# Minibinder design against a type III secretion system chaperone

The target is a type III secretion system chaperone from Pleionea sp. CnH1-48.

Target sequence: MDLFEHFKSISLEFAERTKLSAFDFREREGFALSFEHIDINVGVRTERNELLAIAFINKFSDIDAEATYRKLLERNFLISDDISGAFGVTPGENIVTFSSKIELETAKAEDLYKLISLSCKTAFSWFKENTDEEVVEAVNIEADMPFGAMKI

Starting binder: EDEEIERFLKFLLLFLKALGLPPAYSEEELEELVEKEMKEETVDLPLDLDDDDDDDDEPEVKVKVYTFSFPPLFLLQ

Structure prediction before any mutation:
Amino acid sequence: MDLFEHFKSISLEFAERTKLSAFDFREREGFALSFEHIDINVGVRTERNELLAIAFINKFSDIDAEATYRKLLERNFLISDDISGAFGVTPGENIVTFSSKIELETAKAEDLYKLISLSCKTAFSWFKENTDEEVVEAVNIEADMPFGAMKI
Amino acid sequence: EDEEIERFLKFLLLFLKALGLPPAYSEEELEELVEKEMKEETVDLPLDLDDDDDDDDEPEVKVKVYTFSFPPLFLLQ
Repeated sequence: MDLFEHFKSISLEFAERTKLSAFDFREREGFALSFEHIDINVGVRTERNELLAIAFINKFSDIDAEATYRKLLERNFLISDDISGAFGVTPGENIVTFSSKIELETAKAEDLYKLISLSCKTAFSWFKENTDEEVVEAVNIEADMPFGAMKI
Repeated sequence: EDEEIERFLKFLLLFLKALGLPPAYSEEELEELVEKEMKEETVDLPLDLDDDDDDDDEPEVKVKVYTFSFPPLFLLQ
């Protein structure tokens, strides 16, 4: 079985089920879904027989880092058996992530659908619980500093 | 927005690192591909993105999403 072709096949079925029309099956190695507050990236590691999803959830300040790390560790302890994944942080950045994976060879479109749905629900739940809109708004103002590129 | 594209590109590059694959494209090439091929659509997922689930019908909610399909991530041999 060509695992990349299998991934493309289940991704096309996923796209059909969810009414995504922009999928170009020439792109057989992965895709990204960028929602208002979170991004979900989906790809494969064929040599490991893995389909991997990573949700990128929120940036946190260095001031909040130790509290955030503790909460992530506690949440990983409490993760239900229905979620095969783990919270983490990006290397070199203060961004909370949720990574989950399933076996690629046996995966069906329903499994991909469940993976993405649970990743989204997990990420939004973390986002809602752990993002203070007033604090985030202040950080976003600093992050939204105009660069020359904004004047294209 | 340009800031959304920059955030998206950063996450894509981090994801590629997580996959353990050398990138087939430079950061500039990926940026150009994202700008040209990233599309806004709605996705029909059973997600309750903004509230607690208060009924059992797994809402088929149309959610605004930007999508991007990855070009081949392996280097040509």

All structures and outcomes described here are computed predictions, and none has been checked by experiment.

1. F15Y+F70Y is predicted to be tolerated, leaving the starting design as the reference, the best design so far. In the binder's first helix, Tyr15 keeps Phe15's packing against the target's strands, including Leu52, Ile54 and Phe56, and adds hydrogen bonds to the Gly43 and Leu52 backbone. In a binder loop, Tyr70 retains the old contacts and gains hydrogen bonds with target Glu29 and Asn41. The new bonds may only repay the cost of removing water from the hydroxyls.

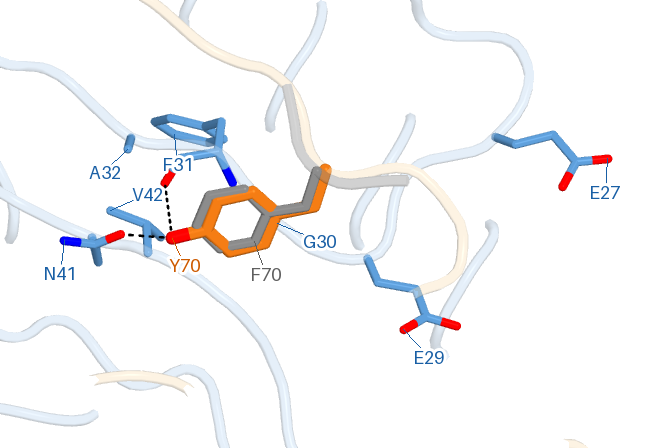
F70Y, with the old side chain gray, the new one orange, and target residues including Glu29, Phe31 and Asn41 blue. These views use one predicted model apiece and draw its polar contacts as dashes; the discussion ignores those that don't recur across predictions.

2. F15K+F70W is predicted to be damaging. Binder Lys15 reaches only target Asn41 and Phe56, while binder Trp70 gains target Glu29 but loses Asn41. The pose shifts, and binder Leu14 and Leu19 lose packing. Putting a charge on a largely hydrophobic patch is a plausible cause, although the mutations are not tested separately.

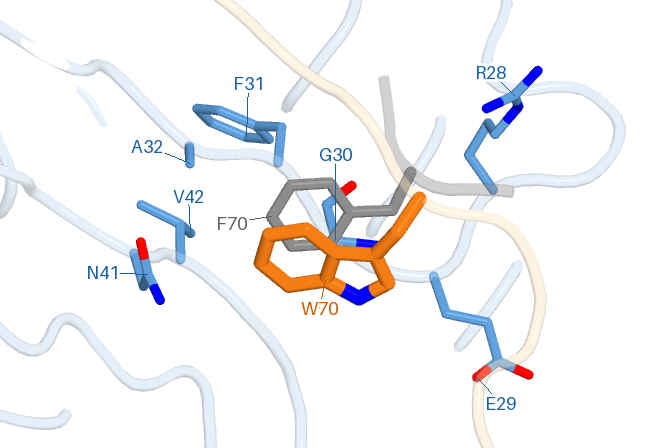
F70W with target Glu29, Gly30, Phe31 and Asn41.

3. F11S+E41K is predicted to be tolerated, and the reference stays. On the binder helix, Ser11 gives up Phe11's contact with target Ile95 and hydrogen-bonds to Asn41. In the binder's first strand, Glu41 hydrogen-bonds to the backbone of target Ser21 and Ala22, whereas Lys41 merely rests against Ser21 and Phe23 in a shifted pose. A gain at one site could be masking a loss at the other.

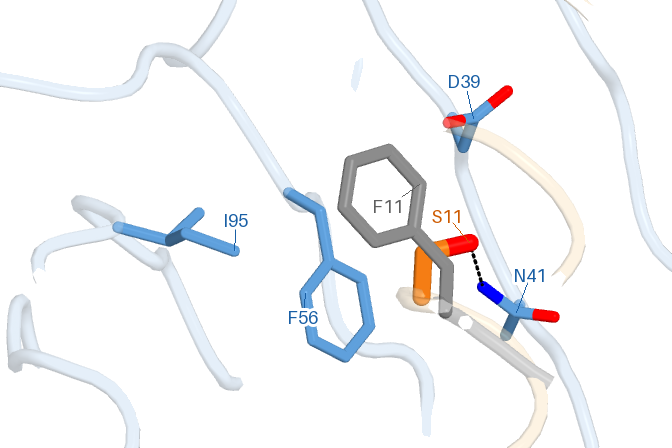
F11S with target Asp39, Asn41, Phe56 and Ile95.

4. F11S alone is predicted to be strongly advantageous and becomes the reference. Binder Ser11 hydrogen-bonds to target Asp39 and Asn41, polar groups that a phenyl ring cannot satisfy, and still touches Phe56. Binder Arg7 gains contacts with target Glu36 and His37, and binder Phe8 with Asp39, suggesting that the smaller side chain lets the helix settle better. By comparison, E41K appears to cancel this benefit in round 3.

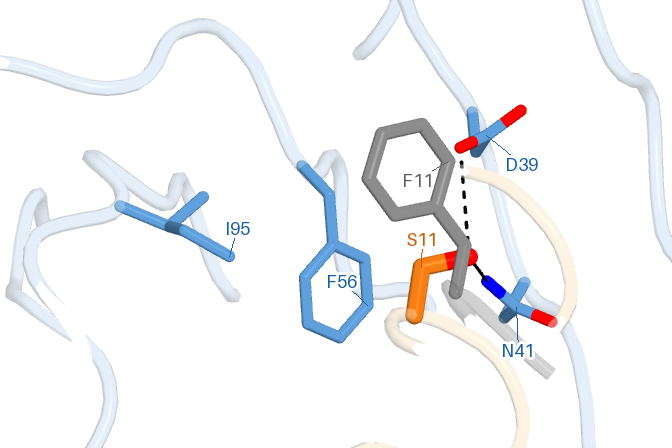
F11S beside target Asp39, Asn41, Phe56 and Ile95.

5. For V65F+F68Y, the predicted effect is damaging. Both sit in the binder's second strand, which pairs with a target strand. Phe65 leaves Val65's site on target Leu33, Ser34 and Phe35 for Leu20 and Phe23, and the backbone pairing of binder residue 68 moves from target Ala32 to Glu29 and Gly30. The added bulk seems to push the strand out of register, though either mutation could be responsible.

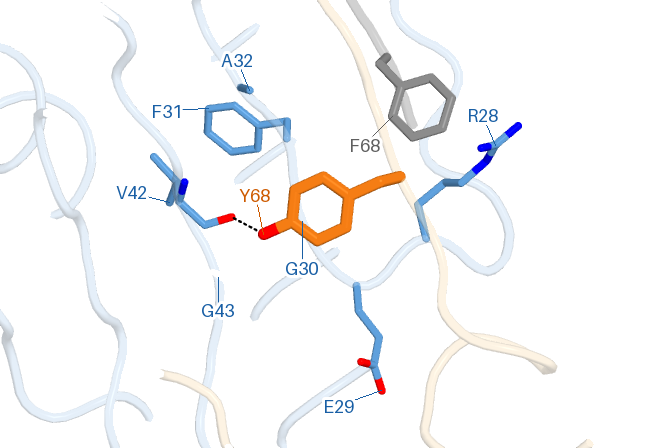
F68Y near target Glu29, Gly30 and Ala32, with the old binder laid onto the new pose.

6. F8Q is predicted to be damaging. Phe8 on the binder helix lies against target Ala32, Ser34 and Asp39, while Gln8 contacts only Ser34, adding a hydrogen bond there. The binder moves, and its Ser11 loses the bond to target Asn41. The ring's broad packing probably positions the helix in a way the amide cannot.

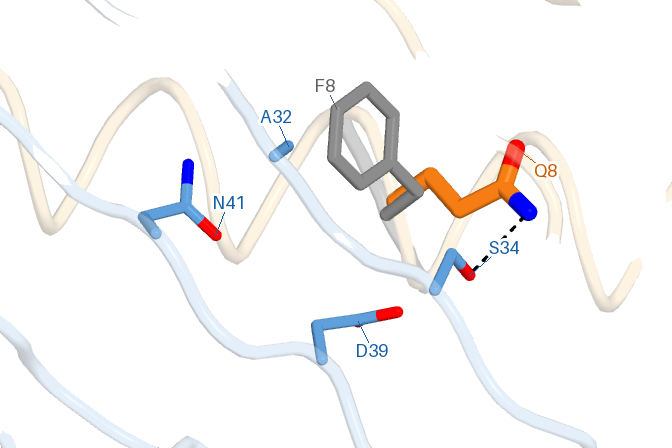
F8Q with target Ala32, Ser34, Asp39 and Asn41.

7. F15I+L47Q comes out as strongly damaging in the prediction. Binder Ile15 keeps only target Asn41 and Phe56 from the patch the ring covers. In a binder loop, Leu47 sits against Cys120 and Phe124 of a target helix, where Gln47 finds no lasting partner. The salt bridge from binder Lys10 to target Glu93 also disappears. Losing hydrophobic packing at separate sites may explain the size of the drop.

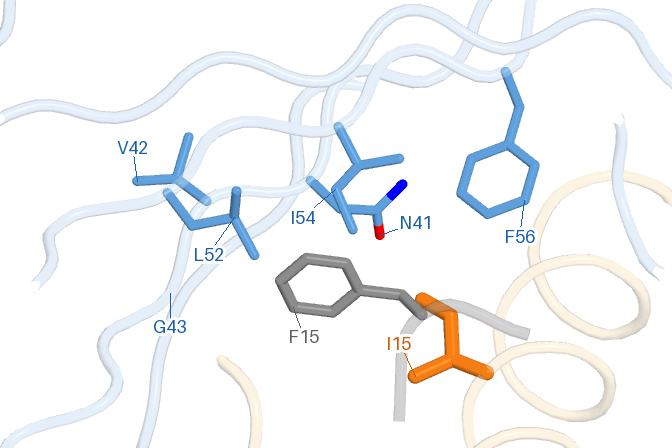
F15I with target Asn41, Leu52, Ile54 and Phe56.

8. F15L+A18R is predicted to be damaging. Binder Leu15 touches only target Asn41 and Ile54. Further along the helix, Ala18's backbone bond to target Arg45 is lost; Arg18 reaches target Leu52, Ile54 and Ser99 but brings its positive charge close to Arg45. The pose shifts, and reduced packing, charge repulsion or both could account for the result.

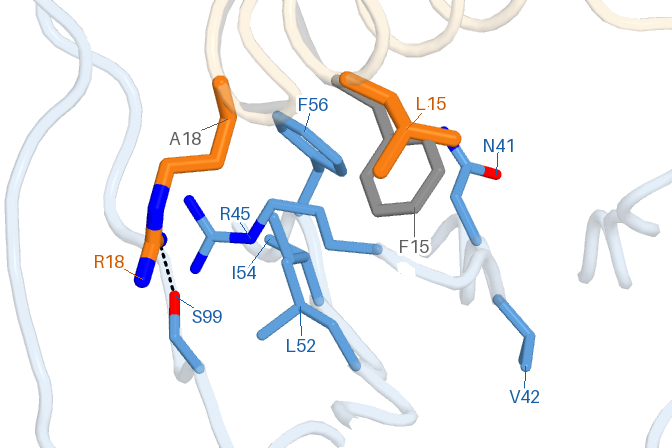
F15L+A18R with target Arg45, Leu52, Ile54 and Ser99.

9. A damaging effect is predicted for E40Y+F74Y. Position 40 in the binder's first strand has no stable target contact with either side chain. Binder loop residue Phe74 touches target Phe4 and bonds through its backbone to Glu29, and Tyr74 does neither. Binder Val43 and Asp44 also lose packing, so the harm could originate at either site.

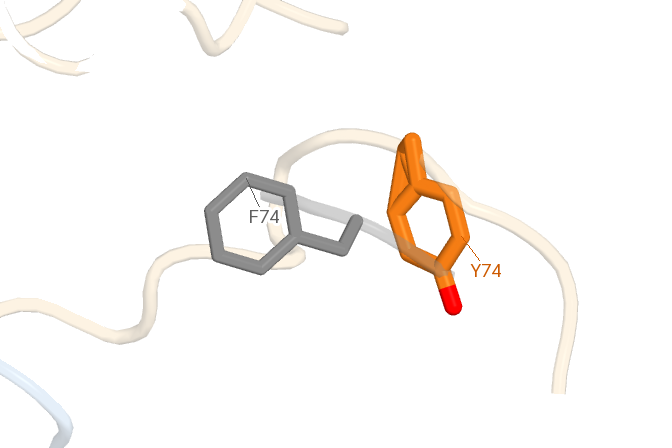
F74Y, with the old binder laid onto the new pose and no target residue near enough to draw.

10. Y66K is predicted to be tolerated and is not carried forward. This residue of the binder's second strand pairs with target Ser34 through its backbone, which lysine does as well as tyrosine. That probably explains the indifference to the side chain, even though binder Leu45 and Leu49 lose some contacts.

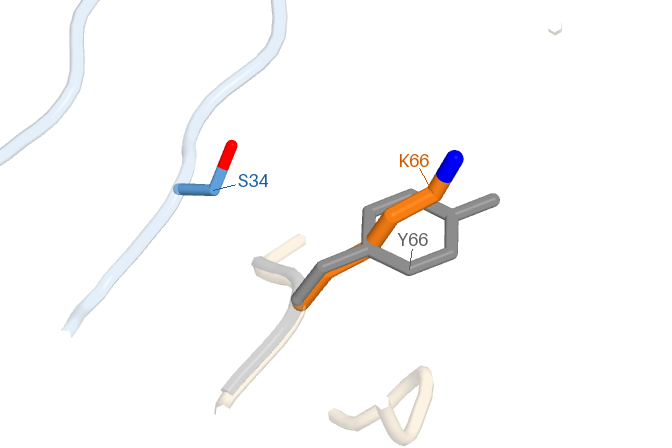
Y66K beside target Ser34.

11. P59L is tolerated in the prediction, leaving the reference unchanged. Neither proline nor leucine holds on to the target from this binder loop position. The pose shifts and nearby contacts are exchanged, apparently evenly: binder Glu58, for example, replaces Glu60 in bonding to target Tyr113.

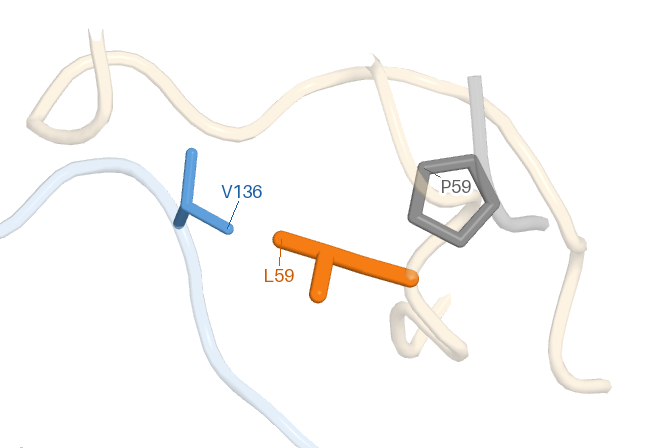
P59L near target Val136, with the old binder laid onto the new pose.

12. E1S+E4Q is predicted to be advantageous, and both mutations join F11S in the reference. On the binder helix, Glu4 only grazes target Glu36, whereas Gln4 hydrogen-bonds to the target's Ser34 side chain and the backbone of Ser34 and Phe35. The amide supplies a hydrogen-bond donor and removes a negative charge near an acidic residue. Binder position 1 has no persistent contact before or after, so E4Q is the likelier contributor, but this round does not isolate it.

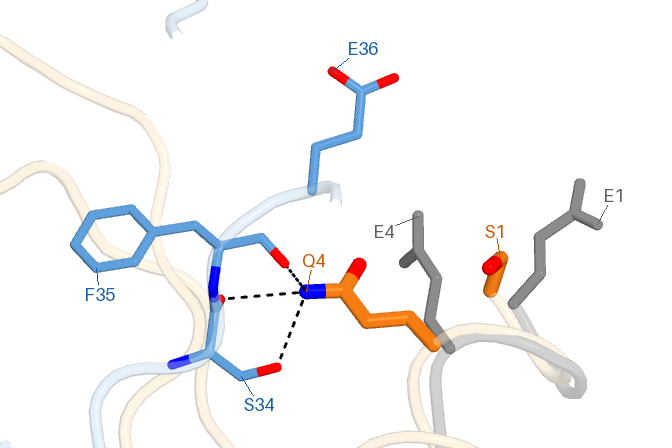
E1S+E4Q with target Ser34, Phe35 and Glu36.

13. K64I is predicted to be strongly damaging. Lys64, in the binder's second strand, has only glancing contact with the target, while Ile64 pairs its backbone with target Ser34, the partner of binder Tyr66 in the reference. Binder Lys62 loses its backbone pairing with target Val139, and binder Val65 comes off Ser34 and Phe35. This suggests a slipped strand register, perhaps because isoleucine favors a more buried position than lysine.

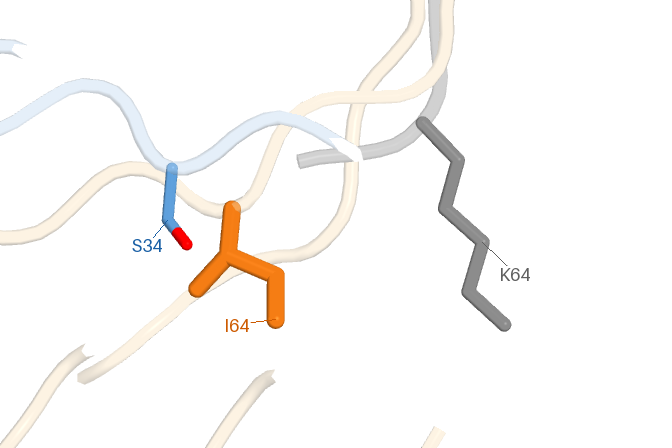
K64I near target Ser34, with the old binder laid onto the new pose.

14. With R7L, the predicted outcome is damaging. Arg7 on the binder helix forms a salt bridge with target Asp39 and hydrogen-bonds to Ser34 and the backbone of Phe35 and Glu36. Leu7 cannot make these bonds and lies against target Lys59 and Ile95 instead. Binder Gln4 and Ser11 lose hydrogen bonds too, suggesting that arginine supports a shared polar network.

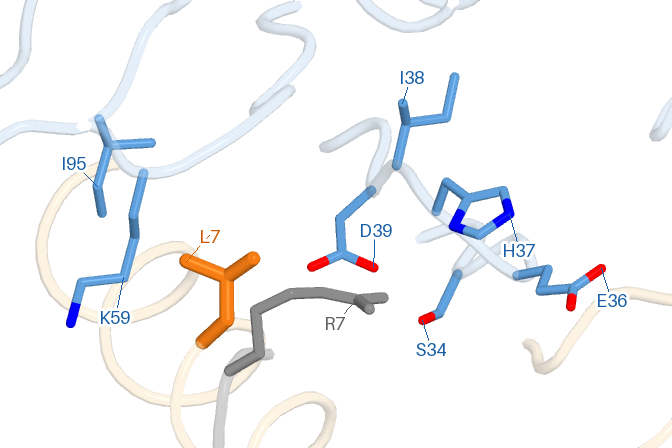
R7L with target Ser34, Asp39, Lys59 and Ile95.

15. R7K+D44N is predicted to be damaging. Binder Lys7 keeps the salt bridge to target Asp39 and bonds to the His37 backbone, but lacks arginine's bonds to Ser34, Phe35 and Glu36. In the binder's first strand, Asn44 preserves Asp44's contacts with target Thr18 and Lys19. Positive charge alone thus seems insufficient at binder position 7, although a cost from D44N cannot be excluded.

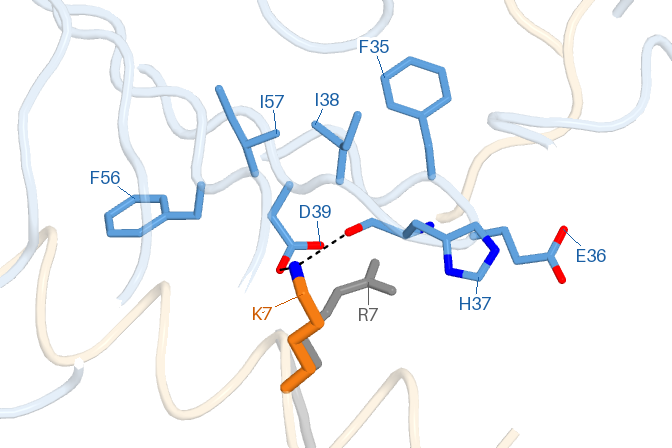
R7K with target Phe35, Glu36, His37 and Asp39.

16. K62P+K64I is predicted to be damaging. In the binder's second strand, Pro62, which has no backbone NH, loses Lys62's pairing with target Val139 and only brushes Phe35. Binder Ile64 again pairs with target Ser34, and the pose shifts, consistent with another slip in register. The contacts do not explain why the penalty is smaller than for K64I alone.

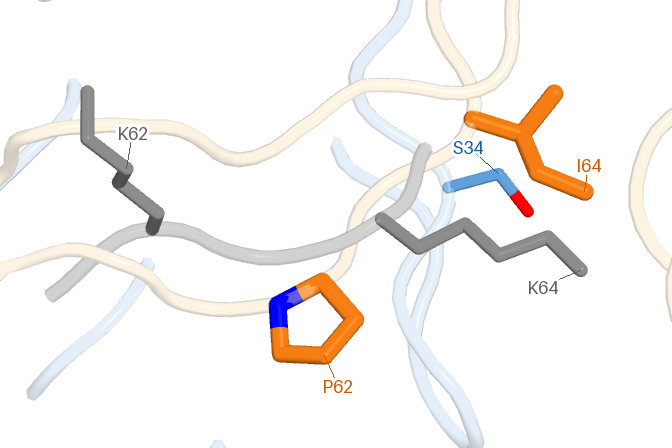
K62P+K64I near target Ser34, with the old binder laid onto the new pose.

The best design overall is the reference from round 12, carrying E1S+E4Q+F11S. Together these mutations are predicted to be strongly advantageous over the start, and the interface is modelled with confidence.

Final binder: SDEQIERFLKSLLLFLKALGLPPAYSEEELEELVEKEMKEETVDLPLDLDDDDDDDDEPEVKVKVYTFSFPPLFLLQ

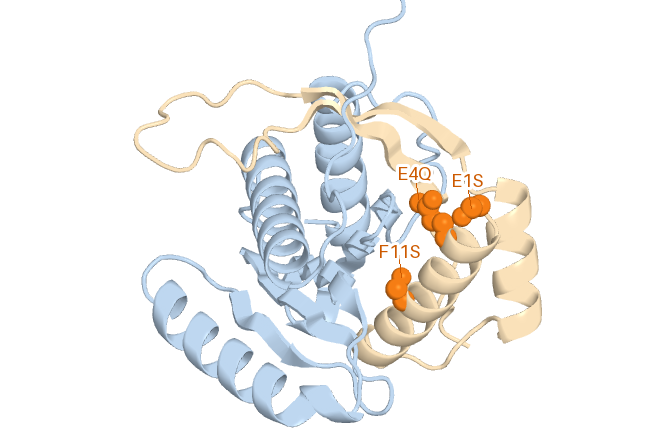
The whole final complex, with the target pale blue, the binder pale orange and side chains that differ from the start as orange spheres.

The predictions favor a binder helix that meets the target's Ser34 to Asn41 region with hydrogen bonds: glutamine at binder position 4, arginine at 7 and, most clearly, a small polar serine at 11. They also favor aromatic packing from binder Phe8 and from phenylalanine or tyrosine at 15, which covers target Leu52, Ile54 and Phe56. Every non-aromatic replacement at 15 fares worse, though always alongside another mutation.

Beyond the helix, the favored designs keep binder residues 66, 68 and 70 paired through the backbone with target Ser34, Ala32 and Gly30. They retain binder Lys64 and the compact Val65, along with Glu41 as a hydrogen-bond acceptor and Leu47 as a hydrophobic contact. Binder positions 59 and 66 accept the substitutions tried. The predictions argue against reversing the charge at binder position 41, removing the rings at 8 and 15, or adding hydrophobic bulk that may move the second strand out of register.